# A nanobody against a K Homology domain

The binder covers a surface of a K Homology domain-containing protein made up of exposed strands, neighbouring helices and loops, where hydrophobic patches lie among charged side chains. The starting nanobody reaches it through all three CDRs and a little framework. Every structure and binding effect here is computed, not measured.

Target sequence: MLDITRDRPVKVAVKVAVPVRDHPKFNFVGKLLGPKGNSMKRLQEETMCKMAVLGRGSMRDRKKEEEMRASGDSRYAHLFEDLHVEISTFAAPAEAHARIAYALAEVRRFLVPRN

Starting nanobody: QVQLVESGGGLVQAGGSLRLSCAASGNLFNILTMGWYRQTPGSQRELVATISSSFFLSAGNTNYVDSVKGRFTISGDNAKNTVYLQMSSLKPEDTAVYYCNLVEPAGLSGDIDDYWGQGTQVTVSS

Co-folded model of the target and the binder:
């Protein structure tokens, strides 16, 4: 007997590595965000996921990034990780996993340089 | 909207132990770091311990100020979005208001927002 009233929301989240070592001169952050961040905003809306670009090289203000990393401020600890995209969603289990799978497929298109 | 609920402070004799808890609730998608800071009158708030790796607070990377290493342990319970500070071998100089901190991304790229608890007094008598 199925009790369909027990589909409680869960958080599902992943980190997606950005291949900076394979393409050291490519501006992945710029491509992912797009003008005024509009590409990533659209990705979030289409996938129903929250996204953020984090890690080394993720801050627009590179001087501030260096300052925060050098200071050892623990709130900026993510700056010691390699560049990645965090993707998360909050929904019933089947829906949450479907959203993450779709988000991975969409973000992947931005992680292969194609001029 | 993130809310932090702290507990576990109090008065204890030197050499004693306390366990602080901080439960986070609200829209918790991308917790980057949680941790504990402390402040005494006339001083700036100082780091005590942090745990980083928002998906797995129980398996995250820890960082401690030197004066508490070996005496304090930070841990997390990812199912409850809660971090703990187990404080052992307490000294009078550990007396302070202890604040919980939670850090999340401030937008789509690299910057952060943080949230603070109300603080809980820890007093260690000699």
């Amino acid at each position: 007997m199925l009790d369909i009233t027990r589909d409680r929301p869960v958080k599902v989240a992943v980190k997606v590595a950005v291949p900076v070592r394979d393409h050291p001169k490519f501006n992945f952050v710029g491509k992912l965000l797009g003008p005024k961040g509009n590409s990533m905003k659209r990705l979030q809306e289409e996938t129903m996921c929250k996204m953020a670009v984090l890690g080394r090289g993720s801050m627009r203000d590179r001087k501030k990034e260096e300052e925060m990393r050098a200071s050892g401020d623990s709130r900026y600890a993510h700056l010691f990780e390699d560049l990645h995209v965090e993707i998360s969603t909050f929904a019933a289990p089947a829906e949450a996993h479907a959203r993450i799978a779709y988000a991975l497929a969409e973000v992947r298109r931005f992680l292969v340089p194609r001029n | 909207q993130v809310q932090l609920v702290e507990s576990g402070g109090g008065l204890v004799q030197a050499g004693g132990s306390l366990r602080l808890s901080c439960a986070a609730s609200g829209n918790l998608f991308n917790i980057l770091t949680m941790g504990w800071y402390r402040q005494t009158p006339g001083s700036q708030r100082e780091l005590v311990a942090t745990i980083s790796s928002s998906f797995f607070l129980s398996a995250g990377n820890t960082n401690y100020v030197d004066s508490v290493k070996g005496r304090f342990t930070i841990s997390g319970d990812n199912a409850k979005n809660t971090v703990y500070l187990q404080m052992s071998s307490l000294k009078p100089e550990d007396t302070a208001v202890y604040y919980c901190n939670l850090v999340e991304p401030a937008g789509l790229s690299g910057d952060i927002d943080d949230y603070w608890g109300q603080g809980t007094q820890v007093t260690v008598s000699s």

Numbering is sequential along each chain, with no antibody scheme. Each mutant is compared with the parent sequence, meaning the best design so far.

## CDR2 and the end of CDR1

Phe55Gly removes a CDR2 ring that lies against target Ala13, Val14, Lys15 and Glu86. After this edit, the binder shows a predicted gain in affinity over the parent sequence. Gly55 only grazes Glu86, while binder Asn30 settles against that residue and binder Ser109 against target Leu33. The ring may have fitted poorly beside the charged side chains, or glycine may relax the loop. The edit is carried forward.

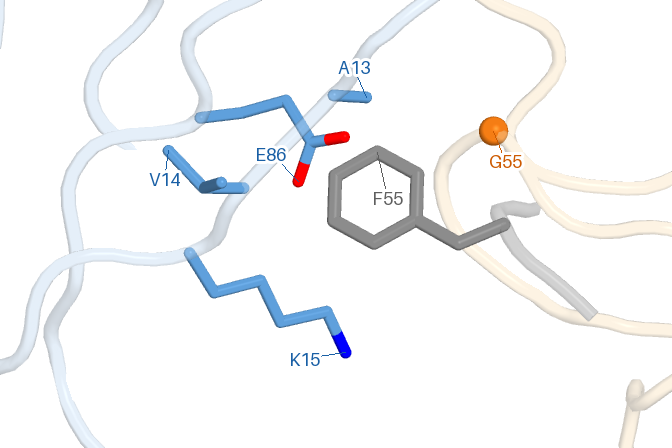
Phe55Gly, with the old side chain in gray, the new residue in orange, and target Ala13, Val14, Lys15 and Glu86 in blue. The close-ups each come from a single predicted structure, whose polar contacts are dashed; the text follows the consensus of the predictions, so the two can differ.

Thr33Asp puts a charge on a CDR1 residue that just brushes target Ser74. Basically, it pushes predicted binding sharply downward. Asp33 forms a salt bridge with target Lys50, but the nanobody sits in a different pose. The new pairing probably cannot repay the loss of the original fit.

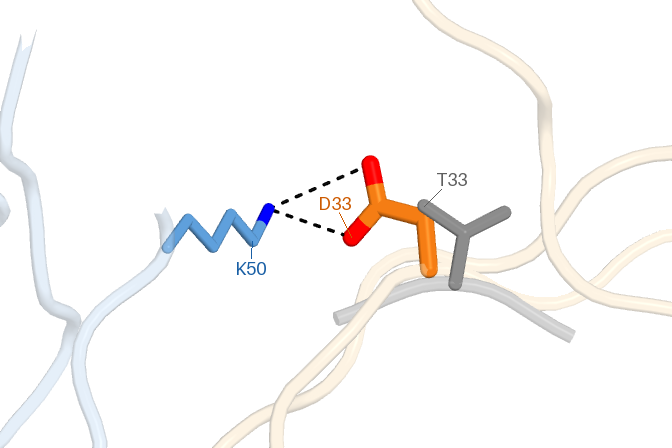
Thr33Asp with target Lys50, the old binder laid onto the new pose.

## CDR1 and CDR3 across the strands and loops

Gly107Arg adds a long, charged side chain in CDR3, where glycine lightly touches target Ala52. The modelled effect on binding is strongly negative. Arg107 scarcely reaches target Leu33. Binder Phe29 leaves target Met51 and Ala52, and binder Asn30 loses its hydrogen bond to target Glu86. The loop may need the small size or backbone freedom of glycine.

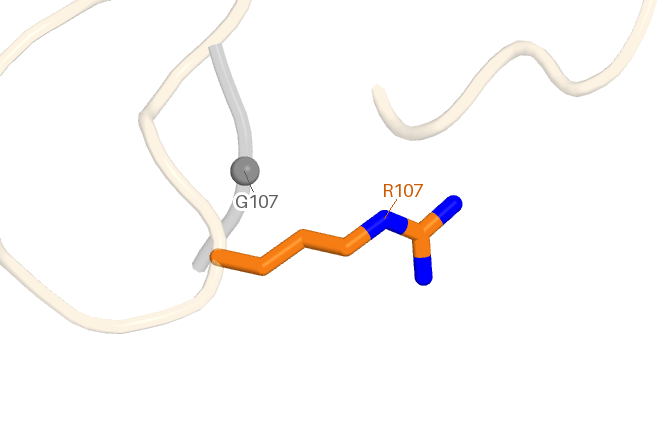
Gly107Arg, with no target residue close enough to be drawn.

Phe29Tyr adds a hydroxyl to a CDR1 ring resting on target Lys50, Met51, Ala52 and Ser88. Expected effect on the binder's hold: looser. Tyr29 lies against target Lys50, Thr89 and Phe90, and binder Asn30 trades its bond to target Glu86 for one to Ser88. The hydroxyl may be awkward to accommodate here.

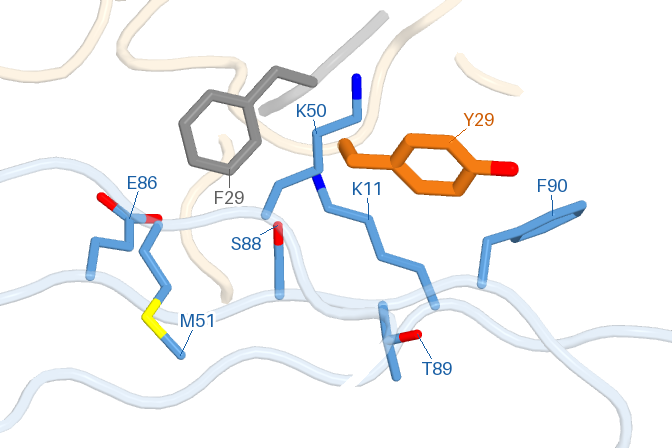
Phe29Tyr among target Lys50, Met51, Glu86, Ser88, Thr89 and Phe90.

Asn101Tyr enlarges a CDR3 residue in faint contact with target Arg75. In the model, this mutant seems to bind less strongly than the parent sequence. Tyr101 leans on Arg75, but binder Phe29 loses target Met51 and Ala52, and binder Asn30 its bond to target Glu86. The added bulk perhaps disturbs how the binder sits.

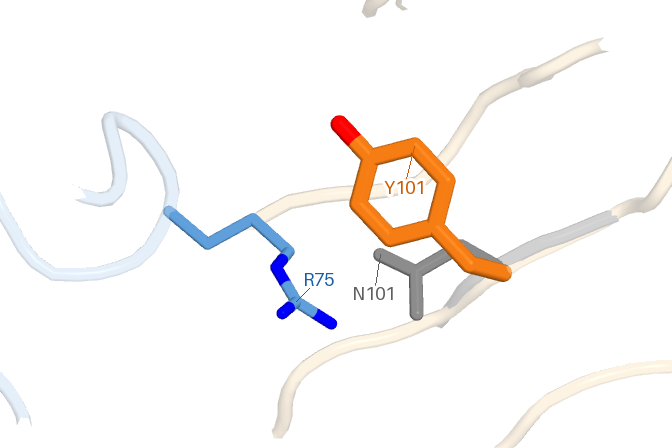
Asn101Tyr with target Arg75, the old binder laid onto the new pose.

Pro105Thr replaces a CDR3 proline seated on target Ala52. After the edit, the binder shows a large predicted loss in affinity. Thr105 still meets Ala52, although the same CDR1 contacts disappear as with Asn101Tyr. Since the local contact survives, proline's likely contribution is to hold CDR3 in shape.

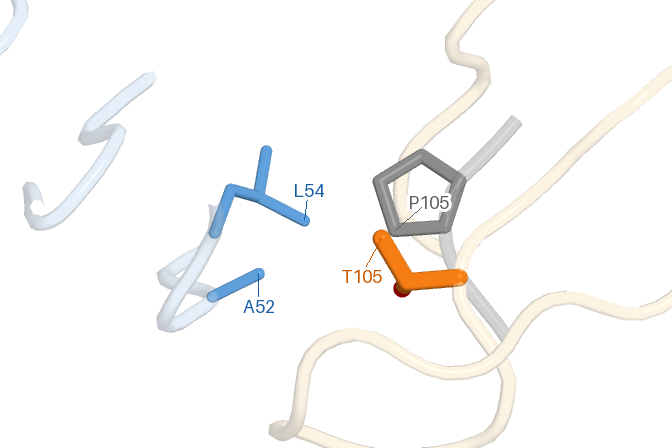
Pro105Thr beside target Ala52 and Leu54.

Asn30Ile changes the CDR1 residue that rests against target Glu86 and hydrogen-bonds to it. Basically, the edit pushes computed binding upward. Ile30 gives up the bond but contacts both Glu86 and target Met51. Binder Phe29 shifts from target Met51 and Ala52 to Thr89 and Phe90, and binder Gly110 gains a backbone hydrogen bond with target Ser58. Nonpolar contact plausibly outweighs the lost bond, which suggests that the CDR1 losses alone do not explain the earlier setbacks. Ile30 joins Gly55 in the parent sequence.

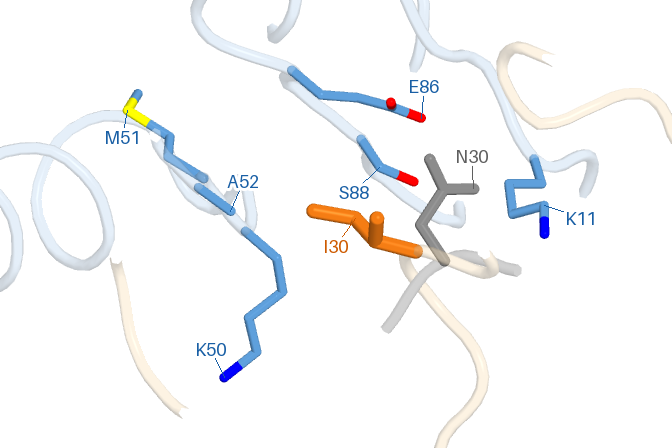
Asn30Ile among target Lys11, Lys50, Met51, Ala52, Glu86 and Ser88.

## The tip and base of CDR3

Leu108Ala shortens a side chain nestled against target Leu33, Gly37, Met40 and Lys41. The predicted effect on binding is neutral. Ala108 keeps the Met40 contact and the backbone hydrogen bond with target Val53, so the backbone may matter more here than side-chain bulk. The parent sequence retains leucine.

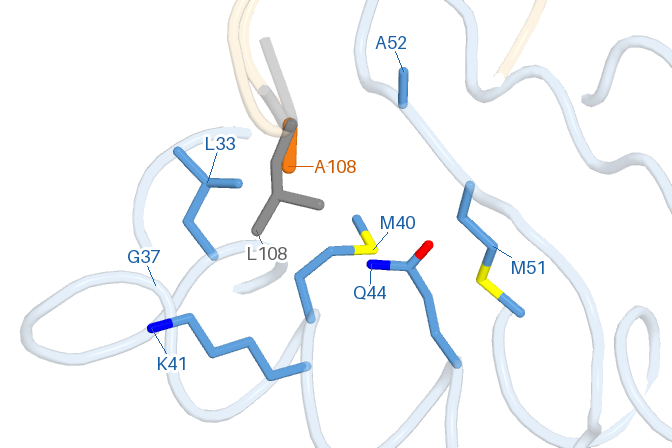
Leu108Ala facing target Leu33, Gly37, Met40 and Lys41.

Ser109Ala removes a hydroxyl from a residue skimming target Leu33, Val53, Ser58 and Arg60. Expected effect on the binder's hold: neither tighter nor looser. Ala109 still skims all but Arg60, suggesting that the hydroxyl contributes little. The edit is not kept.

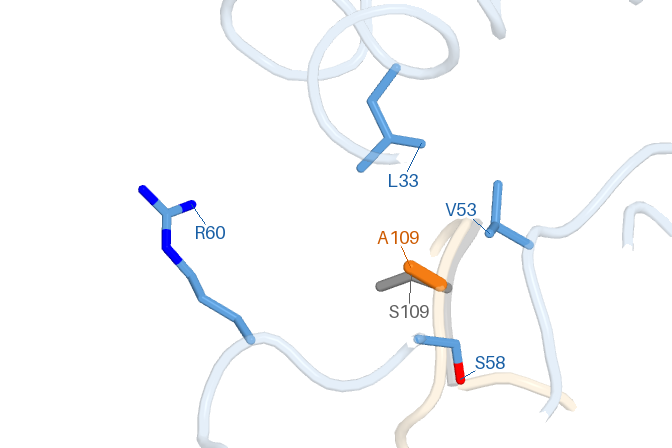
Ser109Ala near target Leu33, Val53, Ser58 and Arg60.

Asn101Tyr returns, now alongside Ile30, with the asparagine again only grazing target Arg75. This mutant appears in the prediction to bind less strongly than the parent sequence. Tyr101 hydrogen-bonds to target Ser74, while binder Asp111 loses its bond to target Tyr76. In both backgrounds, tyrosine seems to gain a local contact at a cost elsewhere.

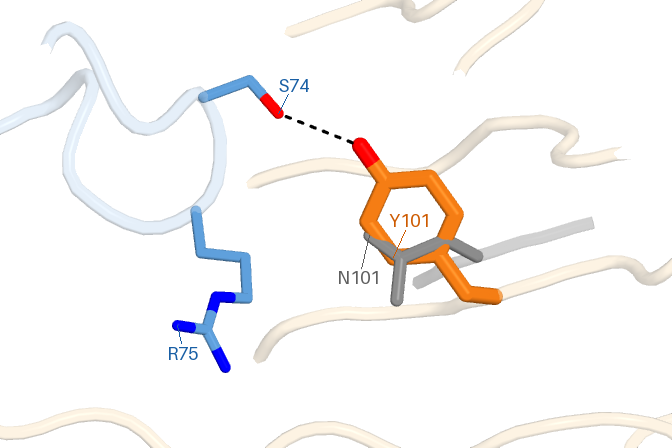
Asn101Tyr beside target Ser74 and Arg75.

## The flanks of CDR1 and CDR3

Ile31Phe introduces a ring at a CDR1 position in marginal contact with target Lys11. After this edit, the binder shows a computed loss in affinity relative to the parent sequence. Phe31 engages Lys11 no better, and binder Ser54 stops resting against target Lys15. These contacts do not clearly explain the loss.

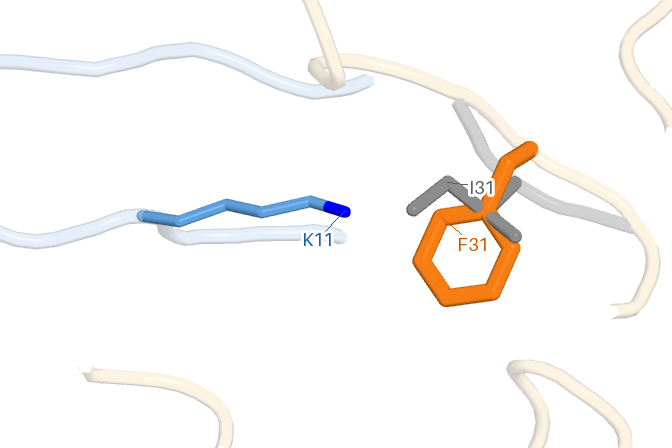
Ile31Phe near target Lys11.

Leu28Gln puts a polar side chain on a CDR1 residue whose backbone hydrogen-bonds to target Lys11. Basically, predicted binding goes nowhere, and leucine stays. Gln28 only brushes Lys11, but the backbone of binder Phe29 takes over the bond, which may compensate. Binder Ser54 eases off target Lys15 here too, so that contact is probably minor.

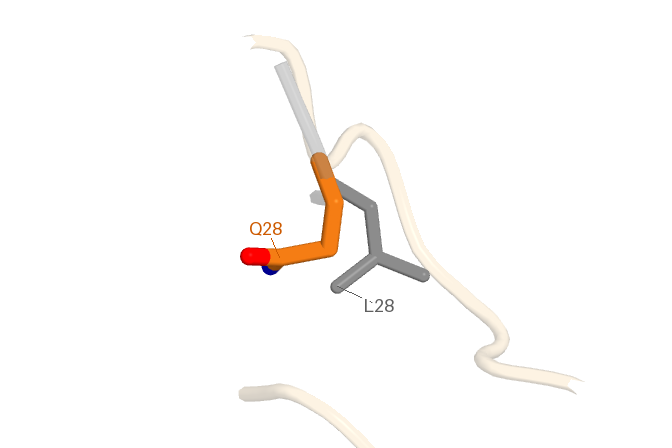
Leu28Gln, with no target residue near enough to be drawn.

Ser109Leu enlarges the CDR3 serine that sits loosely by target Leu33, Val53, Ser58 and Arg60. The modelled effect on binding is neutral. Leu109 presses against Leu33, Val53 and Arg60, while binder Leu108 loses target Gly37. With serine, alanine and leucine faring alike, this position looks tolerant. Serine stays.

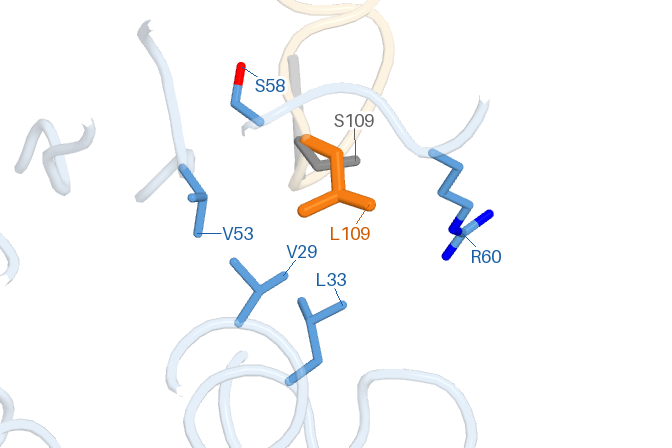
Ser109Leu among target Val29, Leu33, Val53, Ser58 and Arg60.

Leu32Tyr replaces a CDR1 leucine tucked against target Leu54 and His78. Expected effect on the binder's hold: much looser. Tyr32 loses both partners and merely grazes target Lys11, and binder Phe29 loses its backbone bond to target Ser88. The larger, more polar ring probably cannot fit where leucine does.

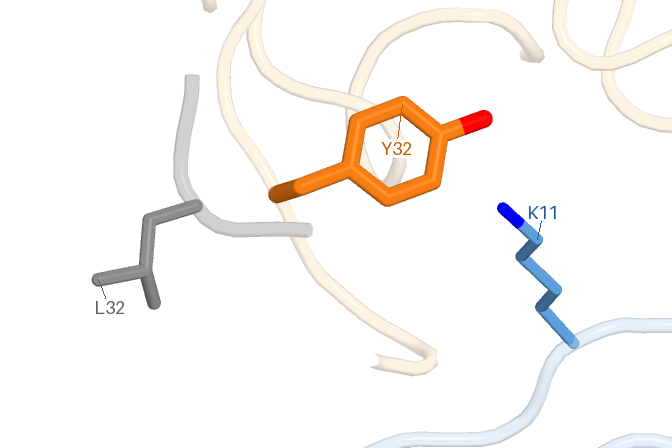
Leu32Tyr with target Lys11, the old binder laid onto the new pose.

Ile112Gln places an amide where a CDR3 isoleucine lies against target Arg75 and Tyr76. It seems from the model that this mutant binds far less strongly than the parent sequence. Gln112 keeps the Tyr76 contact and hydrogen-bonds to target His78 and the Arg75 backbone. However, binder Asp111 loses its salt bridge with target Lys64, and binder Phe29 and Leu108 lose target Thr89 and Leu33, respectively. The new bonds likely cannot offset these losses and the cost of stripping water from an amide.

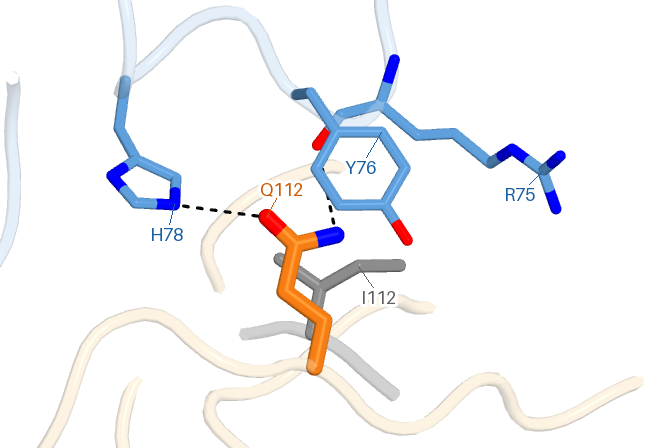
Ile112Gln beside target Arg75, Tyr76 and His78.

## The whole interface

The best design carries Phe55Gly/Asn30Ile and is predicted to bind more strongly than the starting nanobody.

Final sequence: QVQLVESGGGLVQAGGSLRLSCAASGNLFIILTMGWYRQTPGSQRELVATISSSGFLSAGNTNYVDSVKGRFTISGDNAKNTVYLQMSSLKPEDTAVYYCNLVEPAGLSGDIDDYWGQGTQVTVSS

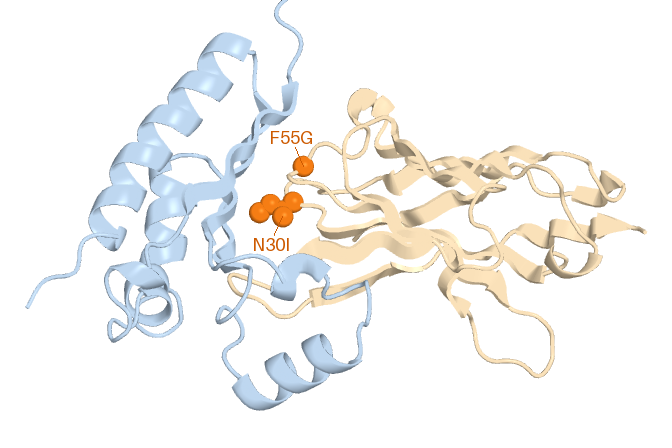
The final complex, with the target pale blue, the binder pale orange and side chains that differ from the start as orange spheres.

The predictions favor an interface carried by CDR1 and CDR3. In CDR1 they prefer nonpolar side chains: Phe29 on target Lys50, Thr89 and Phe90, Ile30 on target Met51 and Glu86, and Leu32 on target Leu54 and His78. In CDR2, glycine is preferred to phenylalanine at position 55.

In CDR3 they favor Pro105 and Gly107, probably for loop shape, and hydrophobic Ile112 against target Arg75 and Tyr76. Binder residues 108 and 110 form backbone bonds with target Val53, while the side chains at 108 and 109 tolerate the edits tried. Binder Asp111 and Asp114 pair with target Lys64 and Arg75, respectively, though no mutant tests them directly.

The predictions disfavor tyrosine at binder positions 29, 32 and 101, phenylalanine at 31, aspartate at 33, threonine at 105, arginine at 107 and glutamine at 112. On this surface, they tend to reward a good nonpolar fit and an undisturbed pose over an added hydrogen bond or salt bridge.